Engineer: The target is a Cupin type-2 domain-containing protein from Pseudomonadota: MQVKPLIAGDAMTLLEIHYAAGSGAQPHAHDHESVIYVVHGRIKTQIGTETHSLGAGDACRHPAGETHAVEALEDTVIVEIKSPPPHLGDLFGK

The starting binder is an antibody Fv: VH: QVQLKESGPGLVAPSQSLSITCTVSGFSLTFYAINWVRQPPGKGLEWLGMITSDGNPSYNSALKSRLSISKDNSKSQVFLKMNSLHTDDTARYYCARADRAALDYWGQGTTLTVSS VL: DIQMTQSPASLSASVGETVTITCRASGNADDFVAWYQQKQGKSPQLLVYYADDLADGVPSRFSGSGSGTQYSLKINSLQPEDFGSYYCQHHELFTITFGGGTKLEIK

Predicted starting complex, target first:
């Protein structure tokens, strides 16, 4: 997984994320809400107990505090908006 | 030329441990997840587990307590370990590459016999 | 976890016939169903992914279909090389479940 911060605003941050096929994020939760949009590829996302499939052009929301997971089923690029903005160290794994 | 090849001990006594190595070529383990599947003689396919391209394993819940999957990206190798072997662990063991929610390339498999 | 119930367990058919093998998922599989052919003594080979997309090099006489909980593999105009076992597979989050298999014998 590779994360590229694109723009940080006062209320939100835009990221570009590249997933290799079969990579992703294990079930976890965080304090910010996320919205994702699939540029290319396909992901399977779990939000709480529900599972969704997203292809190119699809979008979904990961509510703040709710457990979610993402699996890239193929080579995938997404964009993700996080609100409120994460701390810079959190973007690079700190 | 995508290839996967399993290498294992062939014959093991009950209660001992299994270690099988999957060596891959024609692609990088940093771009694809690898799955382990076994097939007892005359029976169907049973998924054992997988490891993501980022190195995170997942396991068949019925076998999780006995399984460990790891890899070494620099050696293009994936490792399957299984503890506390029983005779019903006798099977052909495969590694396979994941893409598009399917297993697109499989190794030839290696046979494990668990016998006294 | 979603279970895959495959039917029939075995079937016999003549060359030139059309056969259908089915898999029933215990819950919505979201079209993440694949089909494999395994000839005796060989490794499985991917036929279909995403329920209805043919893998590269698979003859067009094979087709997958279905949605939700019901999925099928159809083989038109059976050839002698088509005998063997067939498996469906569902992909859940970081996990895989296989159906029980179908043995296809050619008369």

Where do they meet?

Analyst: Mostly along target strands, where basic Arg42 and Lys44 lie near Ser53, Leu73 and acidic Glu71 and Glu74. The target stretch from Ala20 to Gln26 lies alongside. Numbering is sequential along each chain, not by an antibody scheme; binder residues carry VH or VL, and all others are the target's. The structures and binding effects are model predictions, so experiments might show something different.

Engineer: What does VL p.Phe32His do in the first round?

Analyst: Predicted affinity rises, making this the baseline. The phenylalanine in CDR-L1 rests against Arg42, Lys44, Ser53 and Leu73. Histidine keeps most of that contact and hydrogen-bonds to Lys44 and Ser53, which suggests that this patch prefers a polar partner.

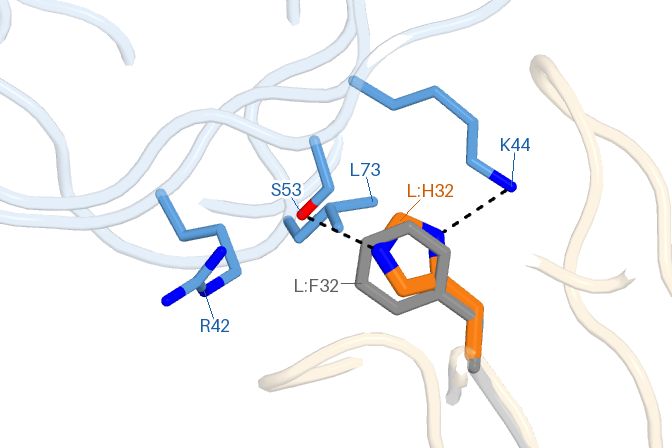
VL p.Phe32His, with the old side chain gray, the new one orange, and target Arg42, Lys44, Ser53 and Leu73 blue. These views use one predicted model apiece and draw its polar contacts as dashes; the description keeps to bonds found in a majority of the models.

Engineer: And VH p.Arg100Lys / VL p.His91Lys?

Analyst: The pair is computed to be favorable and is carried forward. In CDR-L3, VL Lys91 turns a hydrogen bond with Glu71 into a salt bridge. In CDR-H3, VH Lys100 keeps the arginine's backbone bond to Leu73 and contact with Glu74, while VH Ala101 gains a backbone bond to Leu73. The charge pairing plausibly helps, but neither substitution is isolated.

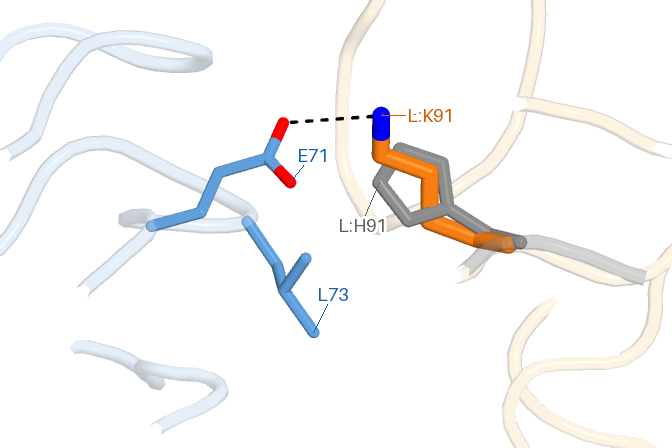
VL p.His91Lys beside target Glu71 and Leu73.

Engineer: How about VH p.Ala101Tyr / VL p.Leu93Asn?

Analyst: Predicted affinity falls sharply, so the baseline stays. VH Ala101 sits against Leu73, and VL Leu93 against Lys44, Gln46 and Glu71. The variant cannot be placed reliably, so crowding by tyrosine and lost nonpolar contact with asparagine are only possibilities.

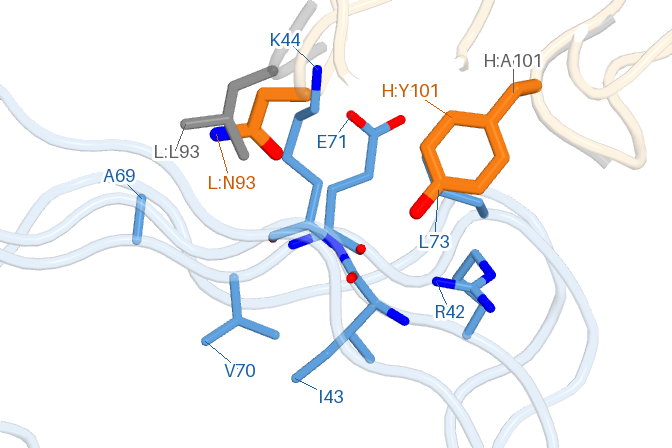
VH p.Ala101Tyr / VL p.Leu93Asn laid onto the earlier pose, near target Lys44, Glu71 and Leu73.

Engineer: What comes of VL p.Tyr50His / VL p.Phe94Gly?

Analyst: The calculation strongly disfavors it. VL Tyr50, in CDR-L2, lies against Arg42 and hydrogen-bonds to Glu74, while VL Phe94 covers Gly24 to Gln26 and Glu71. No trustworthy arrangement emerges for the variant. Lost aromatic surface may be responsible, at either position or both.

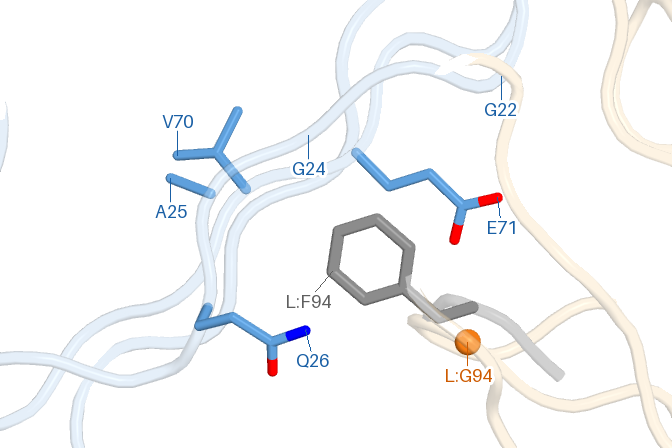
VL p.Phe94Gly near target Gly24, Ala25, Gln26 and Glu71.

Engineer: What about VL p.His32Asp?

Analyst: It is predicted to bind more tightly and becomes the baseline. Aspartate gives up the ring's packing, keeps the hydrogen bond to Ser53 and forms salt bridges with Arg42 and Lys44. Negative charge appears to suit this basic patch. Other contacts shift too: VH Lys100 gains a salt bridge with Glu74, and VH Asp54 loses its bond to Met1.

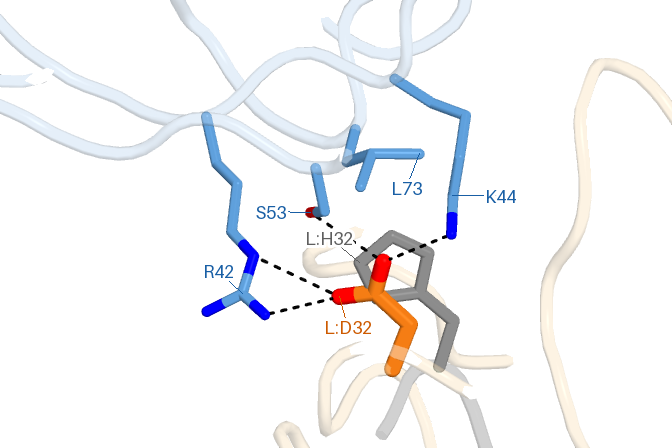
VL p.His32Asp among target Arg42, Lys44, Ser53 and Leu73.

Engineer: And VH p.Phe31Leu / VH p.Ala98Ser?

Analyst: Predicted affinity is about the same, and neither is kept. VH Leu31, in CDR-H1, only grazes Ala20 and Ala21, without the phenylalanine's backbone bond to Ala21. VH position 98 stays at the fringe of Ala21 with either side chain.

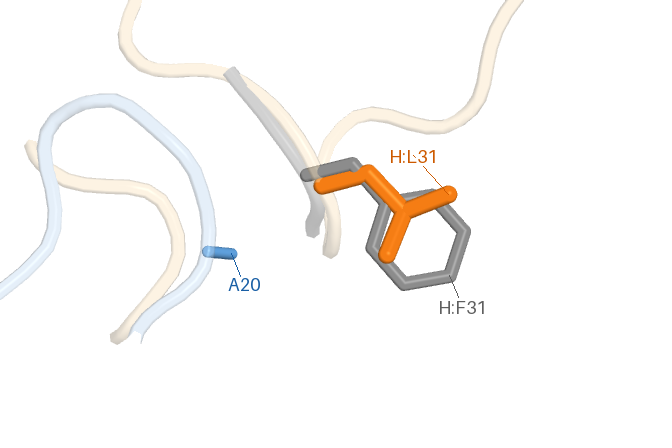
VH p.Phe31Leu beside target Ala20.

Engineer: How does VL p.Lys91Gln fare?

Analyst: It is computed to be unfavorable. Glutamine keeps the backbone bond to Lys44 and the Leu73 contact, but offers Glu71 a neutral hydrogen bond in place of a salt bridge. That suggests the positive charge matters.

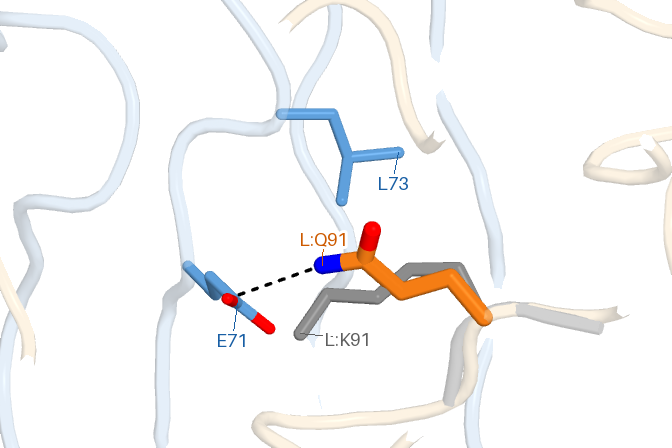
VL p.Lys91Gln with target Glu71 and Leu73.

Engineer: What happens with VH p.Asn56Arg / VL p.Asp32Glu?

Analyst: This variant is predicted to bind more weakly. VH position 56 contacts Gln26 either way. VL Glu32 still pairs with Lys44 and bonds to Ser53, but loses the Arg42 bridge, and VL Asp30 loses its bonds to Arg42 and Ser53. The longer acid may fit the loop less well, though the new arginine could share the blame.

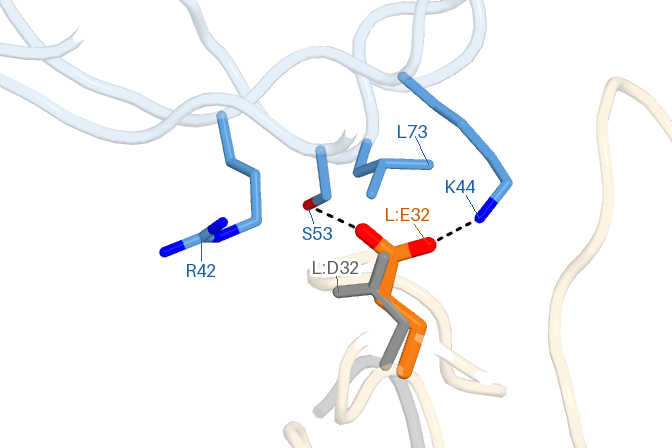
VL p.Asp32Glu among target Arg42, Lys44, Ser53 and Leu73.

Engineer: And VL p.Lys91Arg?

Analyst: Predicted affinity falls. Arginine preserves the Glu71 salt bridge but loses lysine's contact with Leu73. Charge alone seems insufficient, and the slimmer lysine may be better shaped to serve both neighbors.

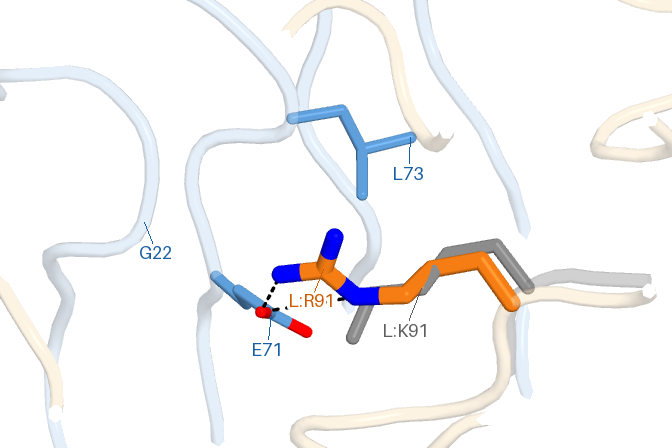
VL p.Lys91Arg near target Gly22, Glu71 and Leu73.

Engineer: What does VH p.Thr52Leu do?

Analyst: The calculation is essentially indifferent, so threonine stays. This CDR-H2 residue goes from brushing Gly22 and Gln26 to resting against Gly22 and Glu71. Meanwhile VH Asp54 loses its packing with Ser23, perhaps offsetting that.

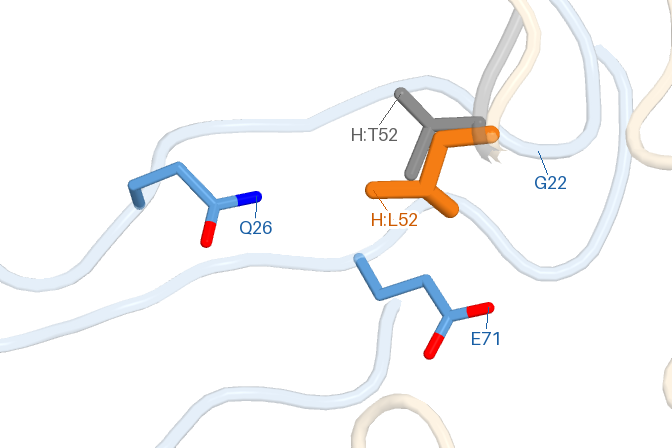
VH p.Thr52Leu with target Gly22, Gln26 and Glu71.

Engineer: How about VL p.Asp31Tyr?

Analyst: Predicted binding hardly moves, and the baseline stands. The aspartate skims Arg42, whereas tyrosine finds no lasting contact. VL Asp32 also loses its Arg42 bridge, so that pairing may be dispensable.

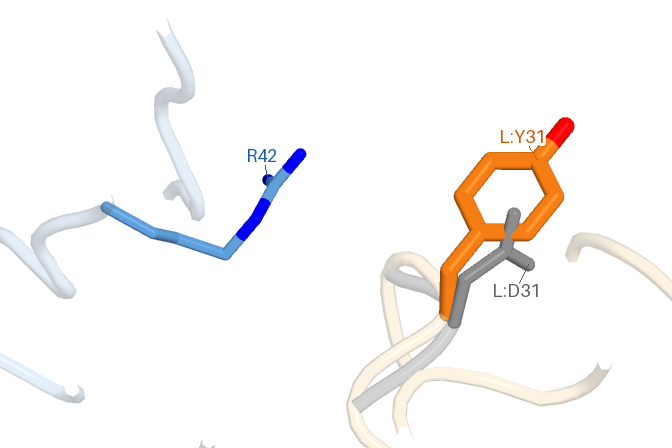
VL p.Asp31Tyr beside target Arg42.

Engineer: And the round with VH p.Asp99Tyr / VL p.Glu92Asp?

Analyst: It is computed to be roughly neutral and is not kept. VH Tyr99 settles against Ala21 and Glu74, which the aspartate only grazes, but VH Lys100 loses its Glu74 bridge. The shorter VL Asp92 retains the hydrogen bond to Thr51 and drops the salt bridge with Lys44. Gains and losses may cancel, or each may be small.

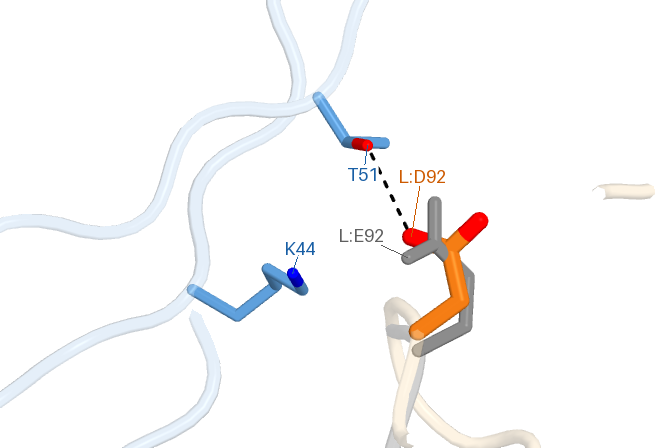
VL p.Glu92Asp with target Lys44 and Thr51.

Engineer: What about VH p.Asp99Leu / VL p.Asp32Asn?

Analyst: The pair is disfavored by the calculation. VL Asn32 keeps the Ser53 bond but, being uncharged, bridges neither Arg42 nor Lys44. VH Leu99 lies against Glu74, while its loop loses the Glu74 salt bridge and a backbone bond to Leu73. This round alone cannot separate the effects.

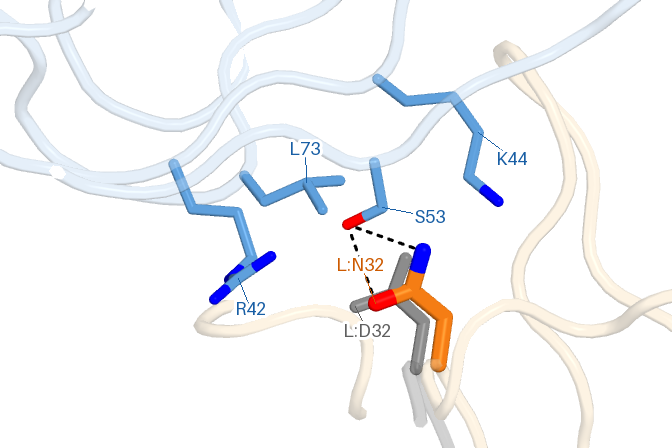
VL p.Asp32Asn among target Arg42, Lys44, Ser53 and Leu73.

Engineer: How does VH p.Phe31Glu / VL p.Asp31Trp fare?

Analyst: Predicted affinity stays about level, leaving the baseline in place. VH Glu31 loses the backbone bond to Ala21 and merely skirts the target, and VL Trp31 has no steady partner in place of the faint Arg42 contact. Both positions look peripheral.

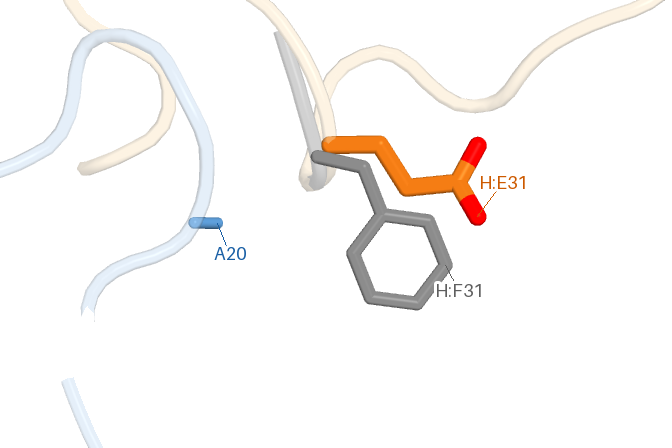
VH p.Phe31Glu beside target Ala20.

Engineer: And VL p.Leu93Ile?

Analyst: There is little computed difference, so leucine remains. Isoleucine keeps the Lys44 and Gln46 contacts and also reaches Thr45 and Ala69 to Glu71, while VH Lys100 loses its Glu74 bridge. Either branched nonpolar side chain seems adequate.

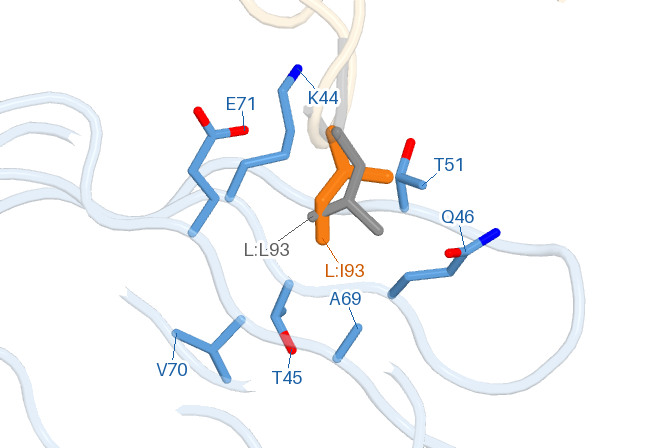
VL p.Leu93Ile near target Lys44, Gln46, Ala69 and Glu71.

Engineer: What comes of VH p.Thr30Trp / VL p.Glu92Ala?

Analyst: It is predicted to bind about as tightly, and is not adopted. VH position 30 stays marginal to Ala20. VL Ala92 gives up both the Lys44 salt bridge and the Thr51 hydrogen bond. The contacts do not explain why that costs so little.

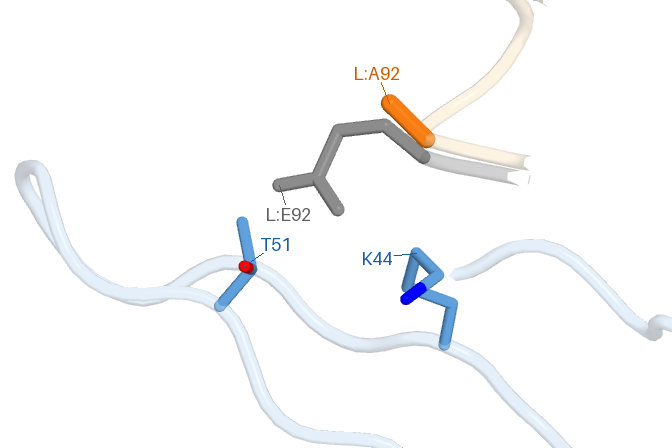
VL p.Glu92Ala with target Lys44 and Thr51.

Engineer: And VH p.Phe31Ser / VH p.Asp99Leu?

Analyst: Predicted affinity is essentially unchanged, and the baseline holds. VH Ser31 loses the backbone bond to Ala21. VH Leu99 again meets Glu74, with the same losses in its loop. Its tolerance here points to VL p.Asp32Asn as the likelier liability in the earlier pairing.

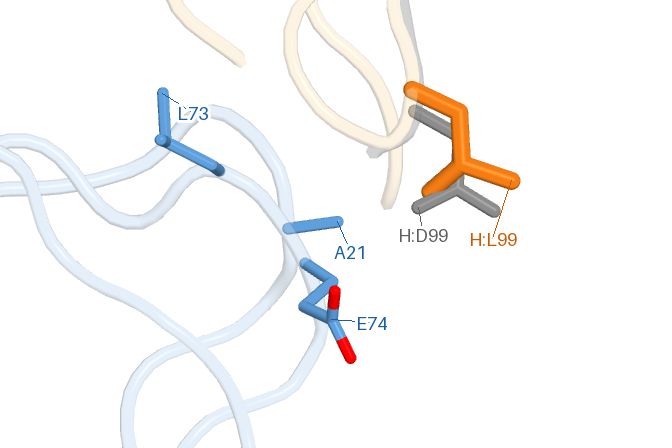
VH p.Asp99Leu near target Ala21, Leu73 and Glu74.

Engineer: Which design is best overall?

Analyst: The one carrying VH p.Arg100Lys / VL p.Phe32Asp / VL p.His91Lys, which has a confidently modelled interface and is predicted to bind far more tightly than the start: VH: QVQLKESGPGLVAPSQSLSITCTVSGFSLTFYAINWVRQPPGKGLEWLGMITSDGNPSYNSALKSRLSISKDNSKSQVFLKMNSLHTDDTARYYCARADKAALDYWGQGTTLTVSS VL: DIQMTQSPASLSASVGETVTITCRASGNADDDVAWYQQKQGKSPQLLVYYADDLADGVPSRFSGSGSGTQYSLKINSLQPEDFGSYYCQHKELFTITFGGGTKLEIK

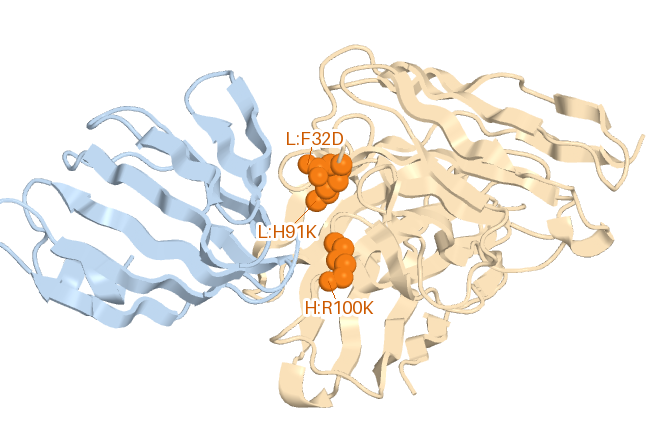
The final complex, with the target pale blue, the binder pale orange and side chains that differ from the start as orange spheres.

Engineer: So what does this target want from a binder?

Analyst: The predictions favor complementary charges of a suitable size: a short acid at VL 32, facing Lys44, Arg42 and Ser53, and lysine at VL 91, pairing with Glu71 while touching Leu73. On evidence from paired substitutions, they also favor keeping aromatic VL Tyr50 and VL Phe94, small VH Ala101 and a branched nonpolar residue at VL 93.

They disfavor glutamine or arginine at VL 91, and probably lengthening or neutralizing VL Asp32. The substitutions tried at VH 30, 31, 52, 98 and 99 and VL 31 and 92 appear to matter little, so an extra contact or salt bridge does not by itself mean tighter predicted binding.